# Fitting a nanobody to an OmpR/PhoB-type domain

How does a binder grip a surface where charged side chains sit among hydrophobic ones? Covering a greasy patch is usually rewarding, but taking water away from a neighbouring charge is costly unless a partner replaces it. Our target, a bacterial OmpR/PhoB-type domain-containing protein, poses this problem.

Target sequence: MNGLVIDKGRHRVTLHGLELQLTMTEFGILTLLAEKQGWVFSRQQIIDAVRGYDFLVTPRAVDVQIFGLRKKLGDFGTMIETVRGMGYRFKSQEEGNDSL

Starting nanobody (VHH): QVQLVESGGGLVQAGGSLKVSCAASGRTISFYAMAWFRQAPGKEREFVSGIDIDGDTDYADSVKGRFTISRDNTKNTVSLQMDSLKPEDTAVYYCAAEIAGAGDSWDPEDIDYWGQGTQVTVSS

In silico complex, binder last:
Amino acid sequence: MNGLVIDKGRHRVTLHGLELQLTMTEFGILTLLAEKQGWVFSRQQIIDAVRGYDFLVTPRAVDVQIFGLRKKLGDFGTMIETVRGMGYRFKSQEEGNDSL
Amino acid sequence: QVQLVESGGGLVQAGGSLKVSCAASGRTISFYAMAWFRQAPGKEREFVSGIDIDGDTDYADSVKGRFTISRDNTKNTVSLQMDSLKPEDTAVYYCAAEIAGAGDSWDPEDIDYWGQGTQVTVSS
């Protein structure tokens, strides 16, 4: 069990039972990546998928959002992997206990 | 805001070894990709080595097998162990920090913070 629980219906993420305060954009990125674990999403694909109130306009803005998201995820920040020259992915897990 | 301060530069004979270190302050480097660049007189700043937040390393072809990058997030430092030094390694060595990004490998235009540099001189 990873201790990270993503509740899409309630737009809530908990880490080890404690609620994380994610922005709409951060939540969107996390859910996108976690739904297709191991899949590399380009920065443009992330921009296209996570259009909301926190508008992403450049590939660099995605990098800034990932930085903030990793910081909030604490020890789980390394579950979001950078694939240089290609994009980002959520680390593949052999078995998950996520409520995704 | 991250501030980067390099140390450990100096004069060394060809074939020798030198370790340069970079101390970061202001923020932890745990969520930054860290790198070393160098600039010789009359040349453009070039990538030497990088280390991502997960510990994956990368090296310029000219230094592979001779240089070793490492990071210590507890001490908030990154280091470059330079062995088998050659006169062509003479340069100012810059510590660099980048918010982890998916751009092309170690582009200097993507670096968010630079140190002031430390001189490494390798004599014949």
């Amino acid at each position: 069990m990873n201790g990270l629980v993503i509740d899409k219906g309630r737009h809530r993420v908990t880490l080890h039972g404690l609620e994380l305060q994610l922005t709409m954009t951060e939540f969107g990125i996390l859910t996108l990546l976690a739904e297709k674990q191991g899949w590399v999403f380009s920065r443009q694909q992330i921009i296209d998928a996570v259009r909301g109130y926190d508008f992403l306009v450049t590939p660099r803005a995605v990098d800034v959002q990932i930085f903030g998201l990793r910081k909030k995820l604490g020890d789980f920040g390394t579950m979001i992997e950078t694939v240089r020259g290609m994009g980002y992915r959520f680390k593949s897990q052999e078995e998950g206990n996520d409520s995704l | 805001q991250v501030q980067l301060v390099e140390s450990g530069g100096g004069l060394v004979q060809a074939g020798g070894s030198l370790k340069v270190s970079c101390a970061a302050s202001g923020r932890t480097i745990s969520f930054y990709a860290m790198a070393w660049f160098r600039q010789a007189p009359g040349k453009e700043r070039e990538f030497v080595s990088g280390i991502d937040i997960d510990g994956d390393t990368d090296y310029a072809d000219s230094v592979k097998g001779r240089f070793t990058i490492s990071r210590d997030n507890t001490k908030n430092t990154v280091s470059l162990q330079m062995d088998s030094l050659k006169p062509e390694d003479t340069a100012v060595y810059y510590c660099a920090a980048e918010i982890a990004g998916a751009g092309d490998s170690w582009d200097p235009e993507d670096i968010d913070y630079w140190g002031q540099g430390t001189q490494v001189t390798v004599s014949s």

None of these binders has been made or tested; structures and binding effects alike are predictions. Numbering runs sequentially along each chain, not by an antibody scheme. Each design is built on, and compared with, the best design so far.

## The binding loops at target Phe67 and Arg84

Tighter or looser binding after p.Phe31Ile/p.Glu98Tyr/p.Trp106Tyr?

Result: Looser, by prediction, so the starting design stays. There, binder Phe31 in the CDR1 loop rests against target Phe67, Arg70 and Lys71. In CDR3, Glu98 forms a salt bridge with target Arg84, and Trp106 lies against that arginine. The variant has no reliable modelled placement, so no single swap can be blamed.

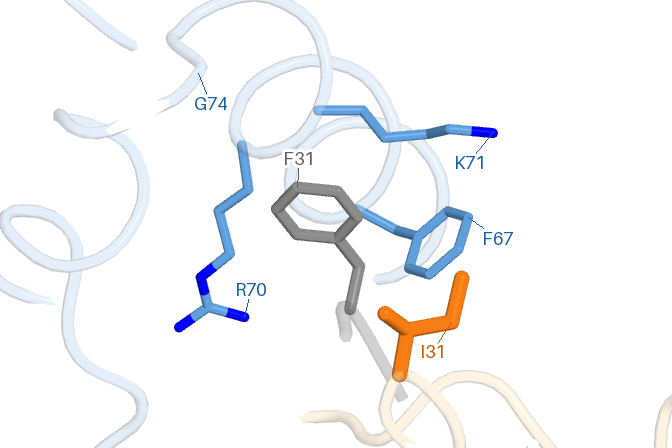
The p.Phe31Ile swap, with the old side chain gray, the new one orange, and target Phe67, Arg70 and Lys71 blue. Only one of the repeated predictions is pictured each time, with dashes for its possible hydrogen bonds; the discussion ignores those that don't recur across predictions.

After p.Ile99Asp/p.Trp106Asp, does the binder attach better than before?

Result: No, it is predicted to attach less well, and both swaps are dropped. Carboxylates replace the CDR3 side chains covering target Phe67 and Arg84. Lost hydrophobic packing is a plausible cause, though the new arrangement is uncertain.

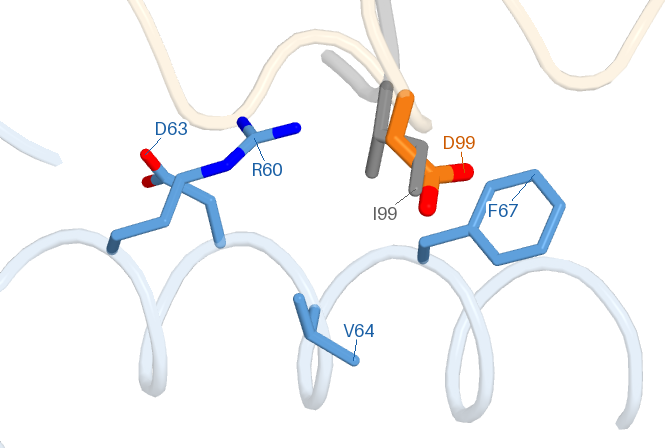
The p.Ile99Asp swap, laid onto the earlier pose, near target Arg60, Asp63, Val64 and Phe67.

Does p.Tyr32Ile/p.Asp52Asn make the binder stick better?

Result: No, predicted binding worsens, and the starting design stands. The binder gives up a CDR1 ring touching target Phe67 and a CDR2 charge paired with target Arg84. Either loss might matter, but the new contacts cannot be read with confidence.

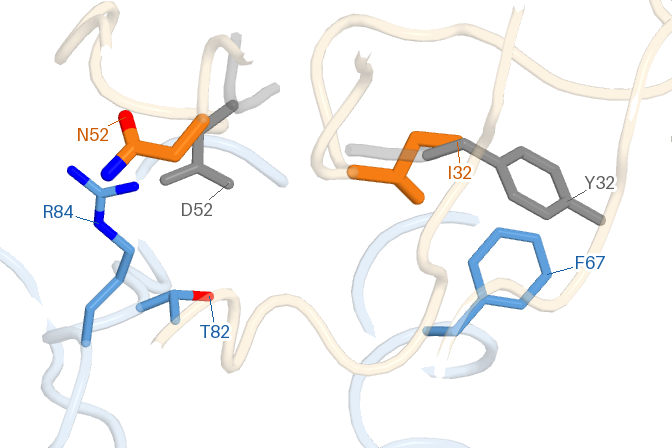
The p.Tyr32Ile/p.Asp52Asn swaps beside target Phe67, Thr82 and Arg84.

## CDR1 and CDR2 near target Asp75 and Thr82

What happens to binding in the p.Ser30Arg/p.Asp54Glu design?

Result: It is predicted to go up, making this the best design so far. Binder Ser30 has no steady partner, whereas Arg30 forms a salt bridge with target Asp75. Binder Glu54, one carbon longer than aspartate, hydrogen-bonds to the target's Thr82 backbone, though it remains near the like-charged target Glu81. Binder Ile99 gains a backbone hydrogen bond to target Arg60. Together these apparently outweigh losses that include the salt bridges to target Arg84.

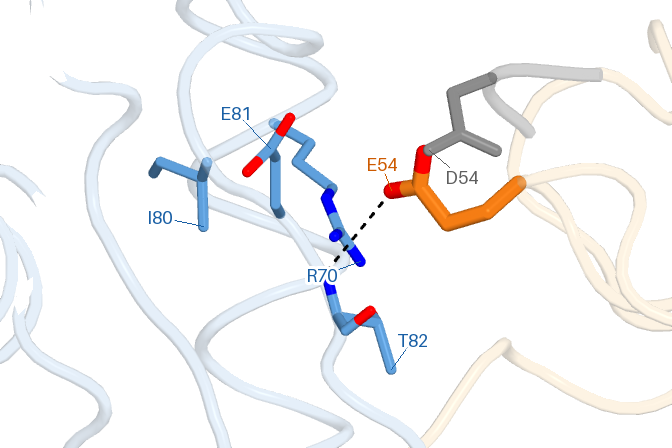
The p.Asp54Glu swap beside target Arg70, Glu81 and Thr82.

So if we introduce p.Arg30Trp/p.Glu54Thr, does binding go down?

Result: Yes, predicted binding drops sharply, so Arg30 and Glu54 stay. No dependable pose emerges, but tryptophan cannot form a salt bridge with target Asp75, and threonine may be too short to reach target Thr82.

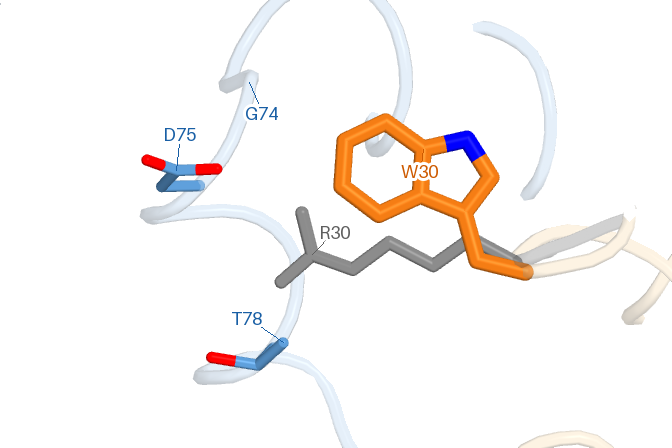
The p.Arg30Trp swap, laid onto the earlier pose, near target Gly74, Asp75 and Thr78.

## Packing surfaces across the loops

Is p.Trp106Tyr favourable or unfavourable for binding?

Result: Unfavourable in the prediction, so tryptophan stays. Its broad ring lies against target Arg84, which tyrosine only grazes. Other CDR3 contacts with target Arg60, Arg84 and Gly85 also disappear, suggesting that the larger ring helps position the loop.

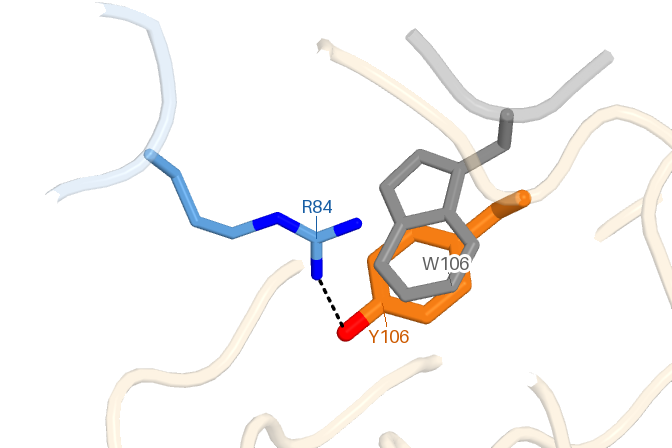
The p.Trp106Tyr swap beside target Arg84.

Tighter or looser binding after p.Phe31Tyr?

Result: Looser, as computed, and the design is set aside. Tyrosine keeps the packing against target Phe67, Arg70 and Lys71 and adds a hydrogen bond to the target's Gly74 backbone. Meanwhile CDR3 gains some contacts and loses backbone hydrogen bonds to target Arg60 and Asp63. This mixed picture does not clearly explain the decline.

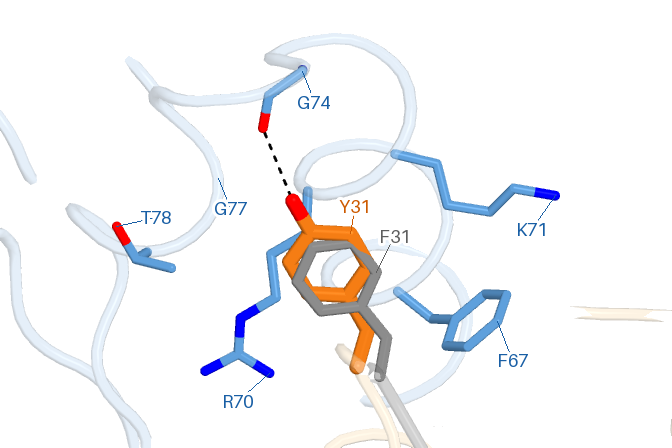
The p.Phe31Tyr swap among target Phe67, Arg70, Lys71 and Gly74.

After p.Phe31Ile/p.Ile99Gly, does the binder attach better?

Result: No, it is predicted to attach far less well, and neither swap is kept. Both original side chains touch target Phe67. Shrinking one and removing the other probably uncovers that ring, although the modelled complex is too uncertain to confirm it.

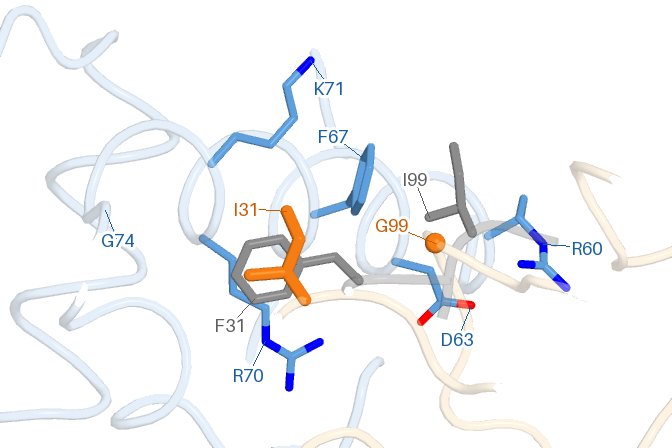
The p.Phe31Ile/p.Ile99Gly swaps near target Arg60, Phe67, Arg70 and Lys71.

Does p.Ala102Leu make the binder stick better?

Result: No, predicted binding worsens, and this design is dropped. In CDR3, Ala102 nestles against target Arg43, Gly87 and Tyr88, while its backbone hydrogen-bonds to target Asp63, Gly85 and Tyr88. The variant cannot be placed reliably; leucine may be hard to accommodate in this sequence context.

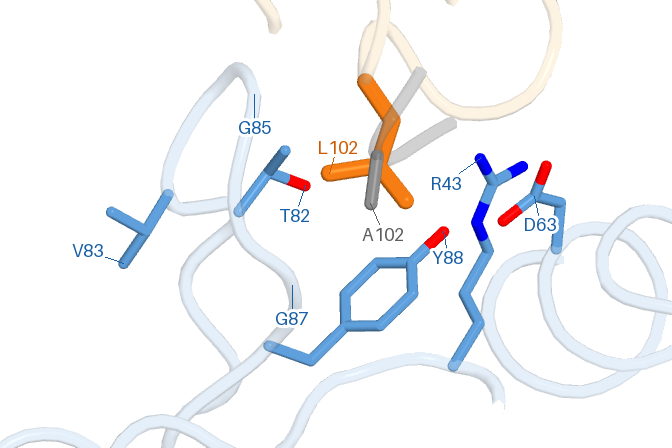
The p.Ala102Leu swap among target Arg43, Asp63, Gly85 and Tyr88.

What happens to binding with p.Ile53Tyr/p.Glu98Ala/p.Ala102Leu/p.Asp104Glu?

Result: It is expected to rise, and all four swaps carry forward. In CDR2, Ile53 only brushes the target, whereas Tyr53 lies against target Arg70 and Gly77 and hydrogen-bonds to the Thr78 backbone. Its binder neighbour Glu54 gains a salt bridge with target Arg70.

In CDR3, Ala98 gives up a faint contact with target Arg60, and Glu104 keeps the contact with target Gly85. Leu102 now fits, extending its packing to target Gly85 and Met86. Since leucine alone fares worse, the accompanying swaps probably accommodate it or compensate for it.

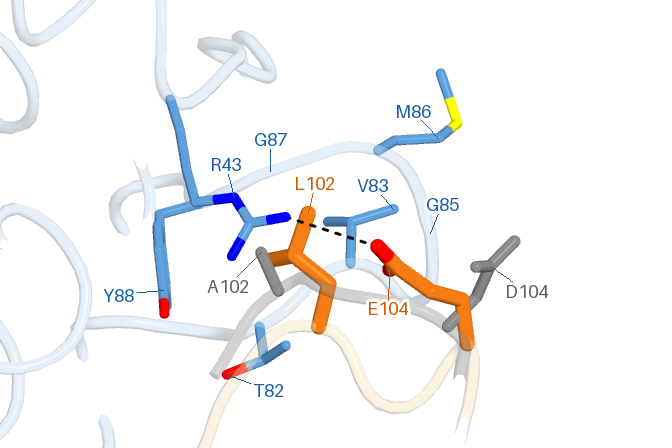
The p.Ala102Leu/p.Asp104Glu swaps near target Arg43, Gly85, Met86 and Tyr88.

So if we introduce p.Phe31Tyr/p.Gly101Phe, does binding go down?

Result: No, predicted binding goes up, and both swaps are adopted. Binder Tyr31 keeps phenylalanine's partners, while Phe101 reaches target Arg84, replacing glycine's glancing contacts. Because Tyr31 alone is unfavourable in an earlier background, the gain may come from Phe101 or from the changed context.

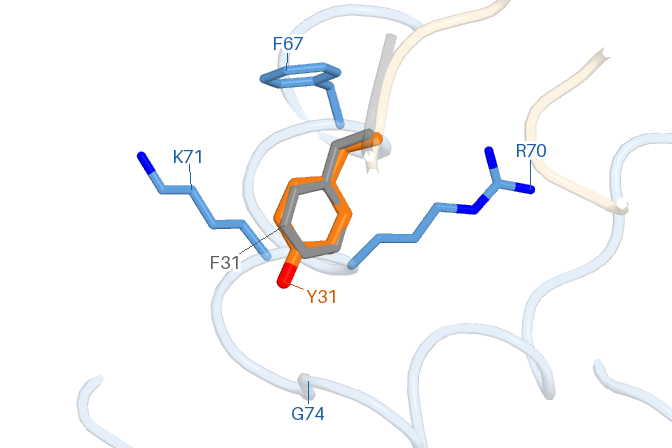
The p.Phe31Tyr swap beside target Phe67, Arg70 and Lys71.

## The target surface around Arg70

Is p.Arg30Asp/p.Tyr31Lys favourable or unfavourable?

Result: Strongly unfavourable by prediction, so both swaps are discarded. With no trustworthy pose, we can only infer repulsion. An acid replaces the partner of target Asp75, and a positive charge replaces the ring beside target Arg70 and Lys71.

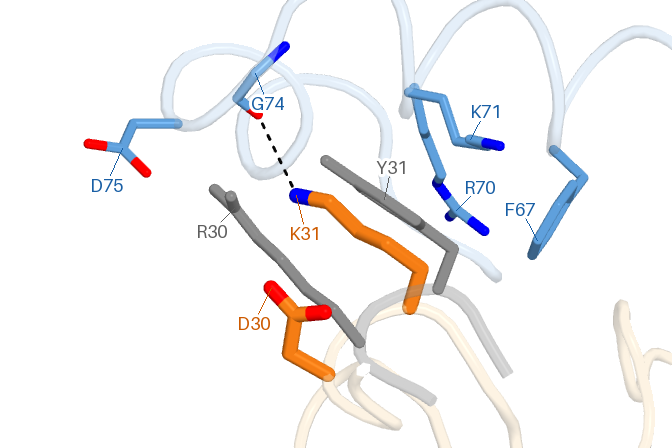
The p.Arg30Asp/p.Tyr31Lys swaps near target Phe67, Arg70, Lys71 and Asp75.

Tighter or looser binding after p.Arg30Tyr/p.Tyr53Glu/p.Glu54Leu?

Result: Much looser in the prediction, leaving the best design so far unchanged. The swaps remove the side chains that form salt bridges with target Asp75 and Arg70, plus the ring against target Gly77 and Thr78. These losses probably add up, but the new geometry is unresolved.

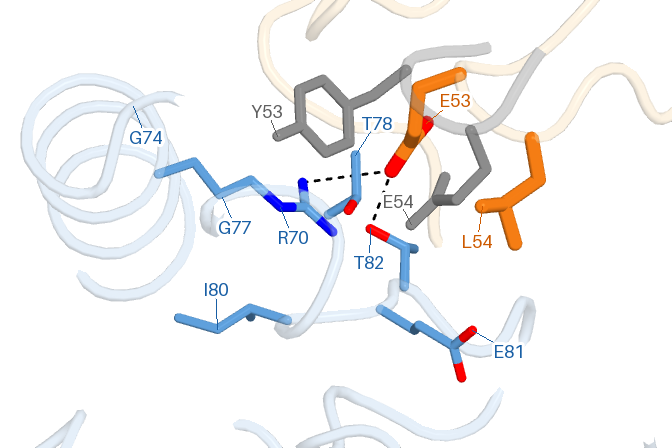
The p.Tyr53Glu/p.Glu54Leu swaps near target Arg70, Gly77, Thr78 and Thr82.

## CDR3 near target Arg60, and the adjoining CDR1

After p.Ala100Pro, does the binder attach better?

Result: Yes, it is predicted to, and proline is kept. Binder Ala100 touches target Asp63; Pro100 instead meets target Phe67, and its backbone and that of Ile99 hydrogen-bond to target Arg60. Proline restricts backbone motion and may hold the loop in a useful shape, even though some contacts with target Arg84 are lost.

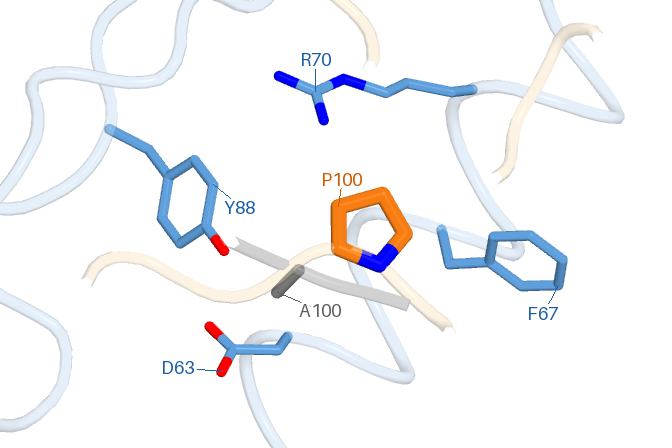
The p.Ala100Pro swap among target Asp63, Phe67, Arg70 and Tyr88.

Does p.Phe101Asn/p.Asp107Ser/p.Asp112Glu make the binder stick better?

Result: Yes, predicted binding improves, and all three swaps carry forward. Binder Phe101, by now resting on target Arg60, gives way to an asparagine that only skims the surface. Neither Ser107 nor Glu112 has a steady target partner. The benefit may be indirect, since salt bridges form from binder Asp52 to target Arg84 and from binder Glu104 to target Arg43.

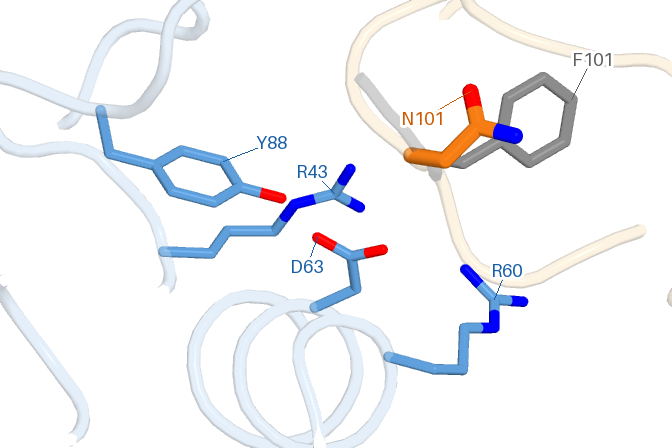
The p.Phe101Asn swap near target Arg43, Arg60, Asp63 and Tyr88.

What happens to binding with p.Arg30Asp/p.Tyr31Leu/p.Asn101Leu/p.Glu104Asp?

Result: It is predicted to fall steeply, and none of the swaps is kept. Binder Leu31 retains tyrosine's partners and Leu101 touches target Arg60, but Asp30 and Asp104 make no steady contact. Losing the salt bridges to target Asp75 and Arg43 is a plausible explanation.

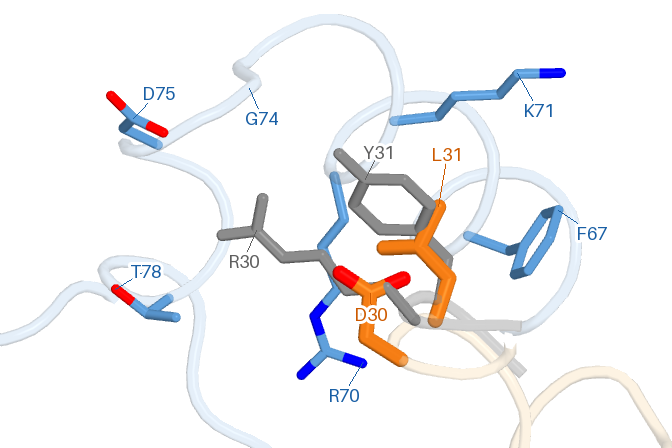
The p.Arg30Asp/p.Tyr31Leu swaps near target Phe67, Arg70, Lys71 and Asp75.

## The whole interface

The best design overall is the one completed by p.Phe101Asn/p.Asp107Ser/p.Asp112Glu. It is predicted to bind far better than the start, with a confidently modelled interface.

Final sequence: QVQLVESGGGLVQAGGSLKVSCAASGRTIRYYAMAWFRQAPGKEREFVSGIDYEGDTDYADSVKGRFTISRDNTKNTVSLQMDSLKPEDTAVYYCAAAIPNLGESWSPEDIEYWGQGTQVTVSS

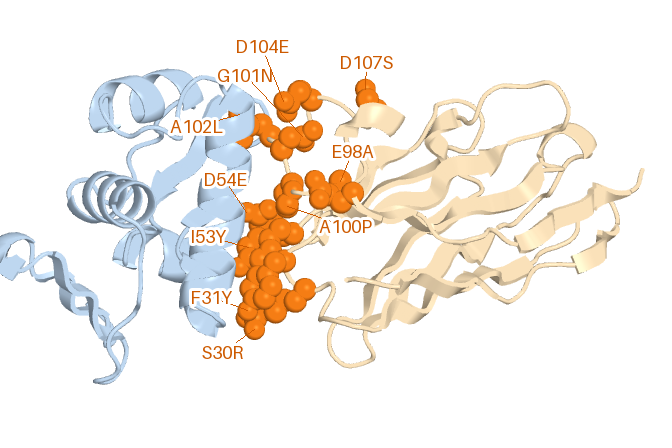
The final complex, with the target pale blue, the binder pale orange and side chains that differ from the start as orange spheres.

The predictions favour hydrophobic cover for target Phe67, supplied by binder rings at 31 and 32 and by Ile99. Around it they favour complementary charges: binder Arg30 for target Asp75, binder Glu54 for target Arg70, binder Asp52 and Asp58 for target Arg84, and binder Glu104 for target Arg43. Binder Tyr53 adds packing and hydrogen bonds to the target backbone.

Most of these preferences come from combined swaps, but single swaps support proline at 100 and tryptophan over tyrosine at 106. Binder Tyr31 and Leu102 appear in improved designs only alongside other changes. The predictions argue against stripping side chains from target Phe67, breaking the surrounding charge pairs without replacement, or facing target Asp75 with another acid.